# A minibinder at the strand edge of a Streptomyces thioesterase

A histidine, with a ring that can both pack and hydrogen-bond, sits on a β-strand of our target, an acyl-CoA thioester hydrolase from Streptomyces. That strand and a neighbouring helix form the site for a 70-residue minibinder. Nothing here is measured in a lab: the structures are predicted, and each outcome is called from the computed interface.

Target sequence: MTRLPLFHSTVRPEWIDYNGHMSEAFYVLVFGHATDALMDETGLGSGYRESTGCSLYTVESHIRFLQDVPDTAHLAVRTRVLGAAVRKAHFAHEMYLVSDPASEPASAAAPVATTELLAVHVDQRAGRAAAFPDAVRRRFTELTEPAPVWAGRSIAAVA

Starting binder: GSDDITKRVFRFKDKKGREYIAEVFFEGDEVRIEIKDGNFVASMEFTRKDKLPEEEFLKQARLFVDIFRR

Here is the predicted structure of the unmutated complex.
């Protein structure tokens, strides 16, 4: 049993706005890719989605944009699972600037952006929420940690 | 003074041509985007660091649908 690996991304030139910084839309893109990585780690990857027709749909997100991200920056995203219930998962991402494409954030680094997310497990064929498989829910439970101090104001804890 | 709450409405389509409406609410430093396809789809809420052109919020809504709905 190990922690979730960091998700790494390097800023692309097309993500940069007129002012020379990553536009806010691409923070959302990077967080979306970090959510895909979480799905891979919890048994909800592409193979699961193709074979079952089920997926994880984010229905609420609360995003804080804290620092600009320059062109060519390397990013690391830490993901924290905050809770899971029968059909829902609550998690957060923290985005950091890092010096290399594979390095970890410095221990004292502040995130450049954060998001808190509520997602629902959906049977896409039926068009409705469906229970997580037991193994998936167990994996979310194993990964659950206390909410960070900046989280929890807008999304109620799930149980 | 001026009202600090404003609302903007954008129409957009996903990669498959399905139509959505993004309703963007501004109140002070907070922005909330509600996405609907006739029914509620999702919401995003965020604190802005800078003031941005309104077209950036449409880009955010479009990417949200493309990323978080598949």
């Amino acid at each position: 049993m190990t922690r979730l690996p960091l998700f790494h991304s390097t800023v692309r030139p097309e993500w940069i706005d007129y002012n020379g910084h990553m536009s806010e839309a691409f923070y959302v893109l990077v967080f979306g890719h970090a959510t895909d990585a979480l799905m891979d780690e919890t048994g909800l990857g592409s193979g699961y989605r193709e074979s079952t027709g089920c997926s994880l749909y984010t229905v609420e997100s609360h995003i804080r944009f804290l620092q600009d991200v320059p062109d060519t920056a390397h990013l690391a995203v830490r993901t924290r699972v905050l809770g899971a219930a029968v059909r829902k998962a609550h998690f957060a991402h923290e985005m950091y600037l890092v010096s290399d494409p594979a390095s970890e954030p410095a221990s004292a680094a502040a995130p450049v952006a954060t998001t808190e997310l509520l997602a629902v497990h959906v049977d896409q064929r039926a068009g409705r929420a469906a229970a997580f498989p037991d193994a998936v829910r167990r994996r979310f439970t194993e990964l659950t940690e206390p909410a960070p101090v900046w989280a929890g104001r807008s999304i109620a804890a799930v149980a | 003074g001026s009202d600090d709450i404003t609302k903007r409405v954008f129409r957009f389509k996903d990669k498959k041509g399905r139509e959505y409406i993004a309703e963007v609410f501004f109140e002070g430093d907070e922005v909330r985007i509600e996405i609907k396809d006739g029914n509620f789809v999702a919401s995003m809420e965020f604190t802005r660091k800078d003031k941005l052109p309104e077209e950036e919020f449409l880009k955010q809504a479009r990417l949200f649908v493309d990323i978080f709905r598949r």

The binder's fourth strand pairs, backbone to backbone, with the target's Val59, Ser61 and Ile63, running past that histidine, His62. The binder's helix lies against the target helix spanning Glu24 to Asp36 and reaches across to Thr58. Each variant is made from the working design, the best so far, and compared with it. Substitutions always refer to the binder.

## The pairing strand and the helix beside it

The binder's Thr47 makes a backbone hydrogen bond with the target's Ile63. Which better describes p.Thr47Val: a stronger predicted binder than the working design, or a weaker one?

Result: Neither; it is predicted to bind equivalently and is set aside. The binder slides along the target strand, so that Val47 pairs with the target's Phe65, and Ser43 with its Ile63 instead of Val59. Backbone bonds depend little on side chains, which may let one alignment replace another.

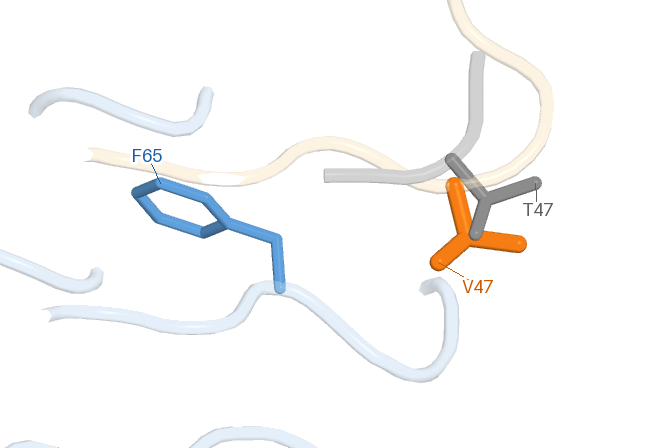
p.Thr47Val near the target's Phe65, with the old binder laid onto the new pose, the old side chain gray, the new one orange and target residues blue. These views use one predicted model apiece and draw its polar contacts as dashes; the text goes by what most predictions agree on, which may be fewer bonds.

On the binder's helix, Phe64 rests against the target's Thr58. Is p.Phe64Leu predicted to be a stronger binder?

Result: No, it is predicted to be weaker, and Phe64 stays. The variant cannot be placed on the target with confidence. Perhaps the smaller leucine leaves a gap that the ring fills.

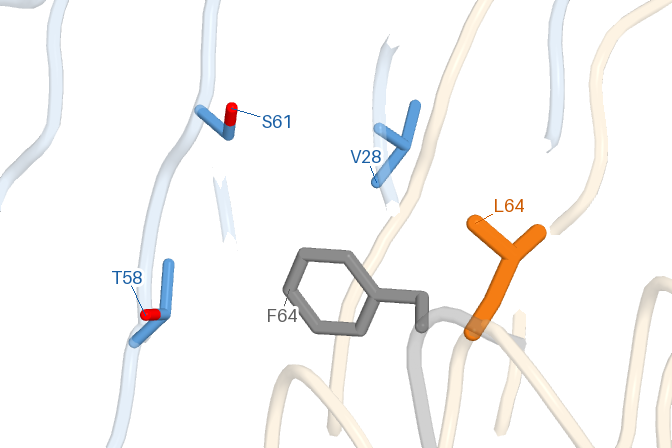
p.Phe64Leu with the target's Val28, Thr58 and Ser61.

Earlier in that helix, Glu56 only grazes the target's Ser23. Does p.Glu56Leu help or hurt predicted binding?

Result: Neither, and it is dropped. Leu56 finds no lasting partner, and the binder slides again, with Glu45 now pairing with the target's Phe65. There is probably little to lose at so light a contact, though that does not explain the slide.

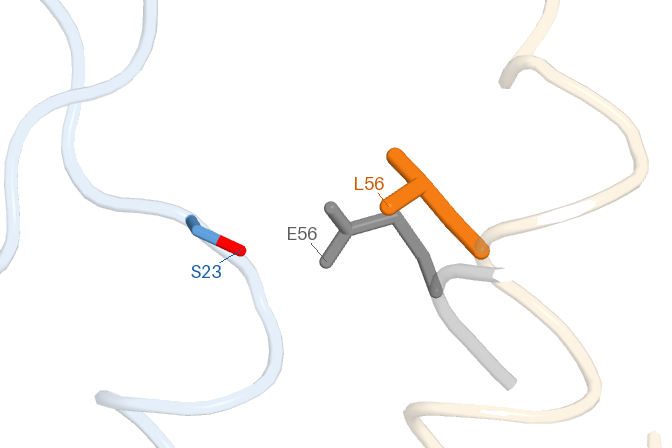
p.Glu56Leu beside the target's Ser23.

Return to Thr47 and its backbone bond to the target's Ile63. Is p.Thr47Leu expected to bind more strongly or more weakly?

Result: Neither; the prediction is about level, and threonine stays. In a shifted pose, Leu47 leans on the target's Leu66 and Phe40 meets its Glu60 and His62, while the original backbone bonds from Ser43 to Val59 and Glu45 to Ser61 go. As with valine, contacts seem merely to be traded.

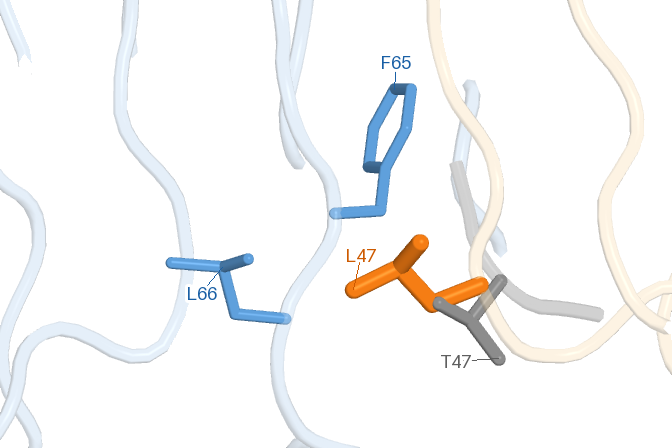
p.Thr47Leu with the target's Phe65 and Leu66, the old binder laid onto the new pose.

Midway along the binder's helix, Leu63 touches the target's Ala25. Is p.Leu63Gln a stronger binder in the prediction?

Result: No, it is predicted to bind about as well and is not kept. Gln63 hardly reaches Ala25. The binder's Phe64 and Ile67 pick up the target's Val28, while Thr47 loses its backbone bond and Glu45 and Leu52 lose packing. That a polar residue can stand in suggests leucine contributes only modestly here.

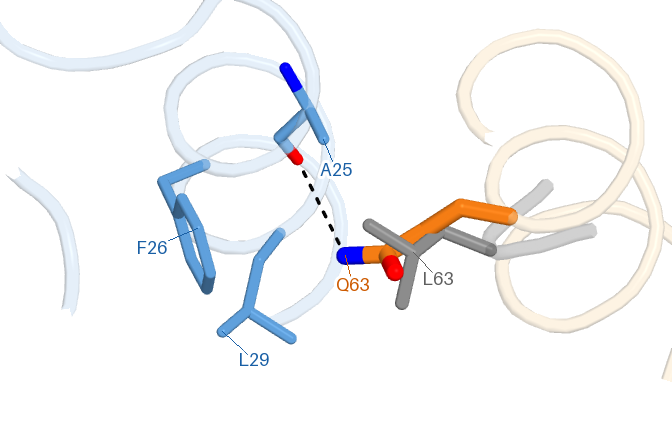
p.Leu63Gln facing the target's Ala25, Phe26 and Leu29.

## Loops, strands and the end of the helix

The binder's Leu52, in a loop, lies against the target's Glu24. Phe68, at the end of the helix, covers the target's Gly32, Thr35, Thr58 and Leu117. Does p.Leu52Phe + p.Phe68Met help or hurt predicted binding?

Result: Neither, and both are left behind. Phe52 has no stable contact, and Met68 keeps only Thr58. The pose moves, bringing Ser43 to the target's His62 and Ile63, and Met44 to its Phe65. These gains may offset the losses, but the two substitutions cannot be judged separately.

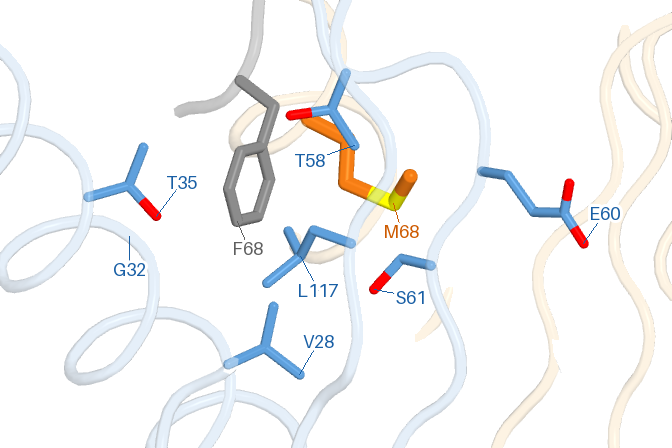
p.Phe68Met with target residues including Gly32, Thr35, Thr58 and Leu117.

The binder's Glu45 pairs through its backbone with the target's Ser61 and Ile63, and both packs against and hydrogen-bonds to His62. Which better describes p.Glu45Thr: a stronger predicted binder, or a weaker one?

Result: A much stronger predicted binder, and it becomes the working design. Thr45 keeps the backbone pairing and the packing on His62, but the hydrogen bond to the histidine goes, as does Leu52's contact with the target's Glu24. New contacts therefore do not explain the gain. Threonine branches at its β-carbon and favors strand geometry, so it plausibly steadies the pairing strand.

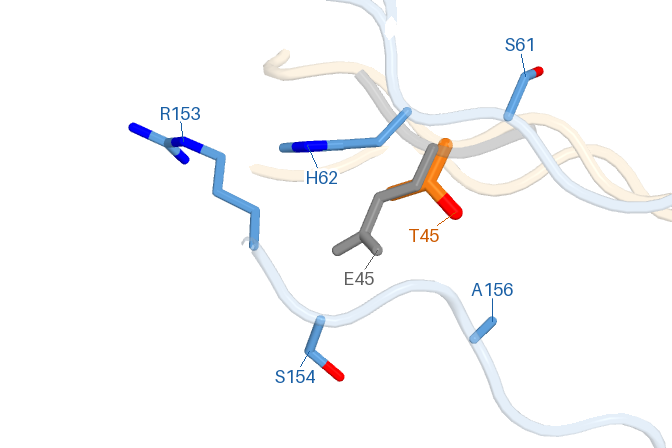
p.Glu45Thr with target residues including Ser61 and His62.

Just beyond the helix, the binder's Arg69 lies on the target's Tyr57. Is p.Arg69Lys predicted to bind more strongly?

Result: No, more weakly, so arginine remains. Lys69 keeps the positive charge but scarcely meets the tyrosine. Arginine's flat guanidinium group probably suits an aromatic ring better than lysine's small tip does.

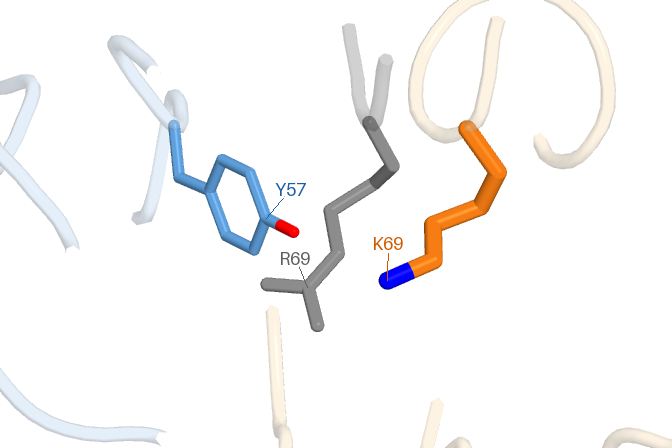
p.Arg69Lys beside the target's Tyr57.

Arg32, on the binder's third strand, has no consistent contact with the target. Does p.Arg32Ala help or hurt predicted binding?

Result: It hurts predicted binding greatly and is discarded. No reliable pose emerges, and the contacts offer no explanation. Arginine may support the binder's own sheet or its charge balance.

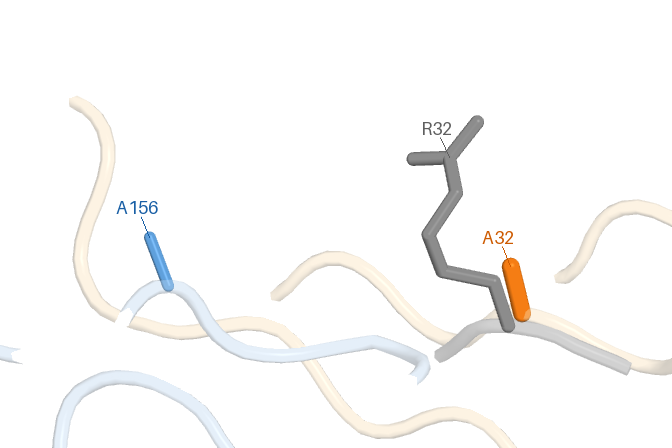
p.Arg32Ala with the target's Ala156.

On the pairing strand, Ala42 touches the target's Val59, while Pro53, in a binder loop, holds no steady contact. Is p.Ala42Gly + p.Pro53Thr a stronger or a weaker predicted binder?

Result: Neither; predicted binding is equivalent, and the pair is not adopted. Gly42 only brushes Val59, and Thr53 also lacks a partner. Met44 gains packing on the target's Val28 and Ile63, and Ser43 adds a hydrogen bond to its Ser61, perhaps compensating for the lost methyl group.

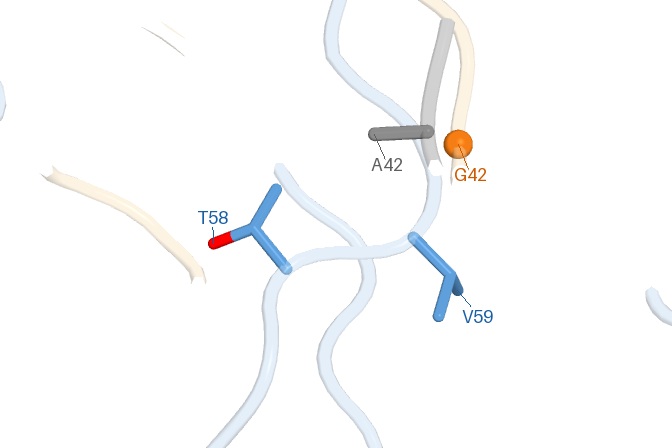
p.Ala42Gly with the target's Thr58 and Val59.

## The helix face and the tail

In the working design, Phe68 covers the target's Gly32, Thr35 and Thr58. Is p.Phe68Leu predicted to be a stronger binder?

Result: No, it is predicted to be far weaker, and Phe68 stays. Leu68 retains only Thr58, and new contacts from Thr47 to the target's His62 and Leu52 to its Glu24 do not make up for it. Glycine leaves room on a helix surface that a broad ring may fill well. Methionine gives up these contacts too without a predicted penalty, but in an earlier design, with a second substitution and a shifted pose, so the ring's value may depend on the pose.

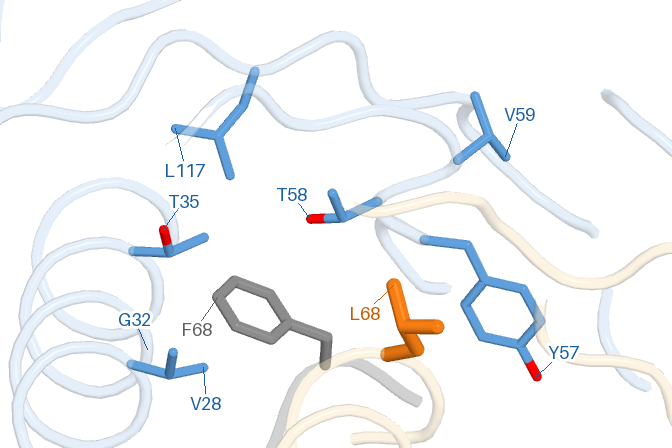
p.Phe68Leu with target residues including Gly32, Thr35 and Thr58.

The binder's terminal Arg70 forms a salt bridge with the target's Asp36 and a backbone hydrogen bond to its Ser55. Does p.Arg70Tyr help or hurt predicted binding?

Result: It hurts the prediction badly and is not kept. The variant's placement becomes uncertain. Uncharged tyrosine cannot form the salt bridge, which likely anchors the tail.

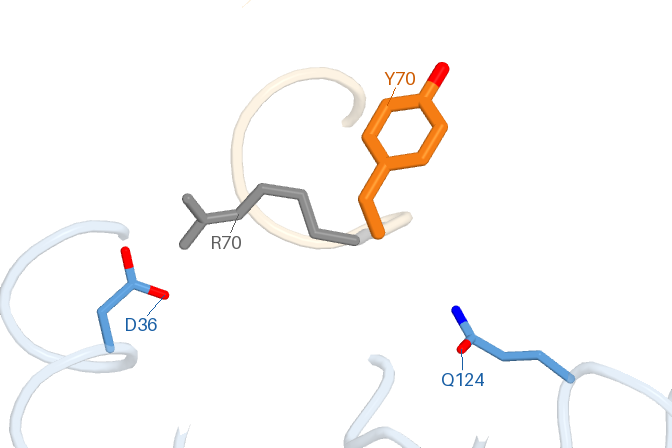
p.Arg70Tyr with the target's Asp36 and Gln124, the variant laid onto the earlier design's pose.

The binder's Leu63 now touches the target's Ala25 and Phe26. Which better describes p.Leu63Ile: stronger predicted binding, or weaker?

Result: Far stronger predicted binding, and this becomes the working design. Ile63 keeps both contacts and adds the target's Val28 and Leu29. Further along, Ile67 reaches the target's His33 and Phe68 its Phe31. Since glutamine roughly matches leucine here, hydrophobicity alone is an unlikely explanation; isoleucine's shape seems to seat the helix more snugly.

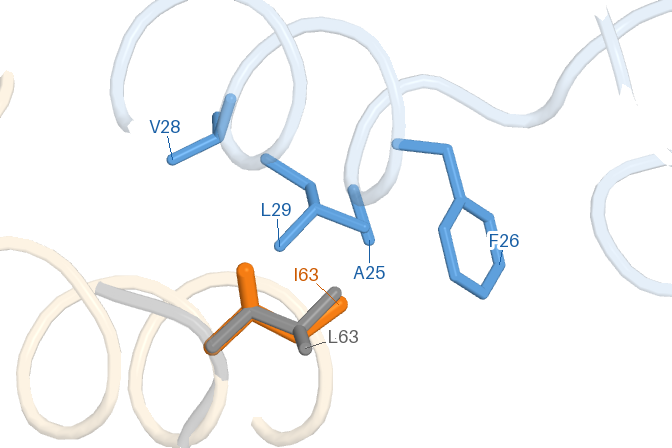
p.Leu63Ile with the target's Ala25, Phe26, Val28 and Leu29.

One turn on, the binder's Ile67 sits against the target's Leu29, Gly32 and His33. Is p.Ile67Phe a stronger predicted binder?

Result: No, it is predicted to be much weaker, and isoleucine stays. Phe67 touches only Gly32, while Phe64 loses the target's Val28 and Phe68 its Phe31. The ring is probably too bulky to let the two helices lie close.

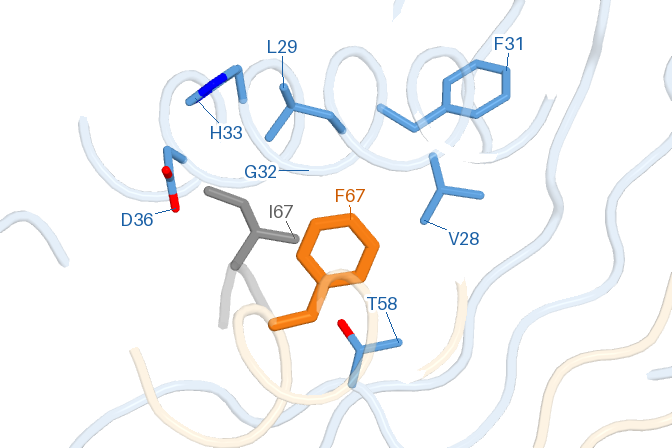
p.Ile67Phe with target residues including Leu29, Gly32 and His33.

## Around the target's Phe65 and Glu24

On the pairing strand, Phe46 packs against the target's Ile63 and Phe65. Does p.Phe46Met help or hurt predicted binding?

Result: Neither, so the working design is unchanged. Met46 holds the same partners, while Thr47 gains a backbone bond to the target's Ile63 and Phe68 reaches its Leu117. A sizeable nonpolar side chain appears sufficient, aromatic or not.

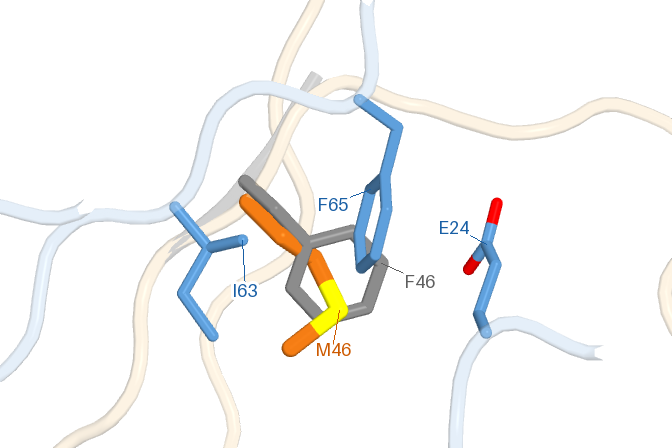
p.Phe46Met with the target's Glu24, Ile63 and Phe65.

The binder's Arg48, in a loop, has no regular target partner. Gln60, on the helix, hydrogen-bonds to the target's Glu24 and packs against it and Ala25. Is p.Arg48Val + p.Gln60Ile expected to bind more strongly or more weakly?

Result: It is predicted to bind more strongly, and both substitutions are carried forward. Val48 just reaches the target's Phe65, and Ile60 keeps the packing without the hydrogen bond. The binder's Glu56 now hydrogen-bonds to the target's Ser23, though it comes near the like-charged Glu24. Phe68 gains the target's Leu117, while Phe64 loses its Val28 and Ile67 its Leu29. The helix may be settling into a better fit, but neither substitution can be credited alone.

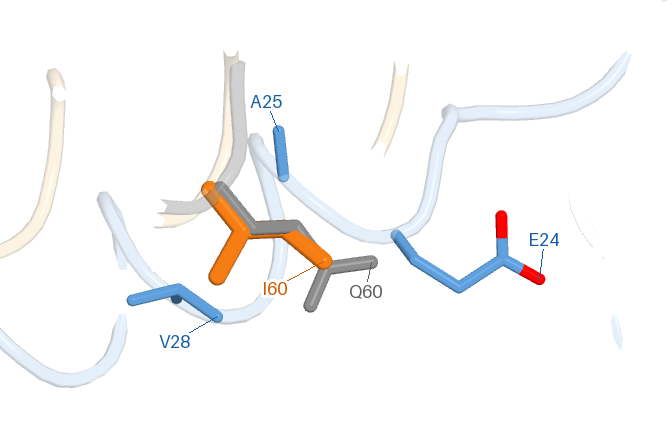
p.Gln60Ile with the target's Glu24, Ala25 and Val28.

## What the predictions favor

The best design overall carries p.Glu45Thr + p.Arg48Val + p.Gln60Ile + p.Leu63Ile. It has a confidently modelled interface and is predicted to bind far better than the starting design.

Final binder: GSDDITKRVFRFKDKKGREYIAEVFFEGDEVRIEIKDGNFVASMTFTVKDKLPEEEFLKIARIFVDIFRR

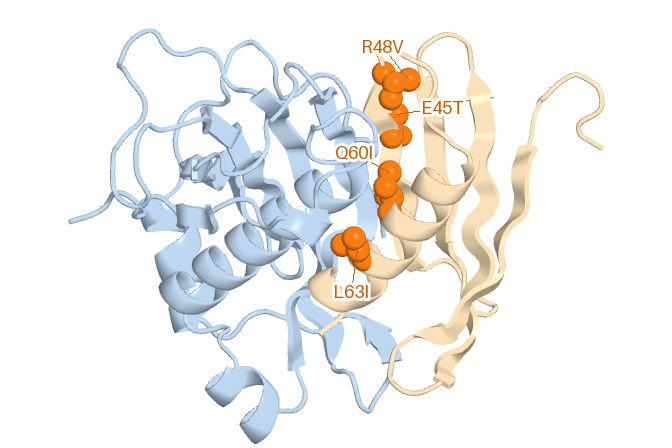
The whole final complex, with the target pale blue, the binder pale orange and the side chains that differ from the start as orange spheres.

Along the target's Val59, Ser61 and Ile63, the predictions favor backbone pairing through binder positions 43 and 45, with a compact threonine at 45 against His62. Position 46 takes phenylalanine or methionine against the target's Ile63 and Phe65.

Against the target's helix, they favor isoleucine at binder positions 63 and 67, with phenylalanines at 64 and 68 reaching Thr58. Isoleucine at 60 and valine at 48 are supported only as a pair. In the tail, they favor Arg69 on the target's Tyr57 and Arg70 opposite its Asp36.

The predictions warn against leucine at binder positions 64 or 68, a bulky ring at 67, lysine at 69 and tyrosine at 70. They also argue against trimming the binder's Arg32 to alanine, even though it has no steady hold on the target.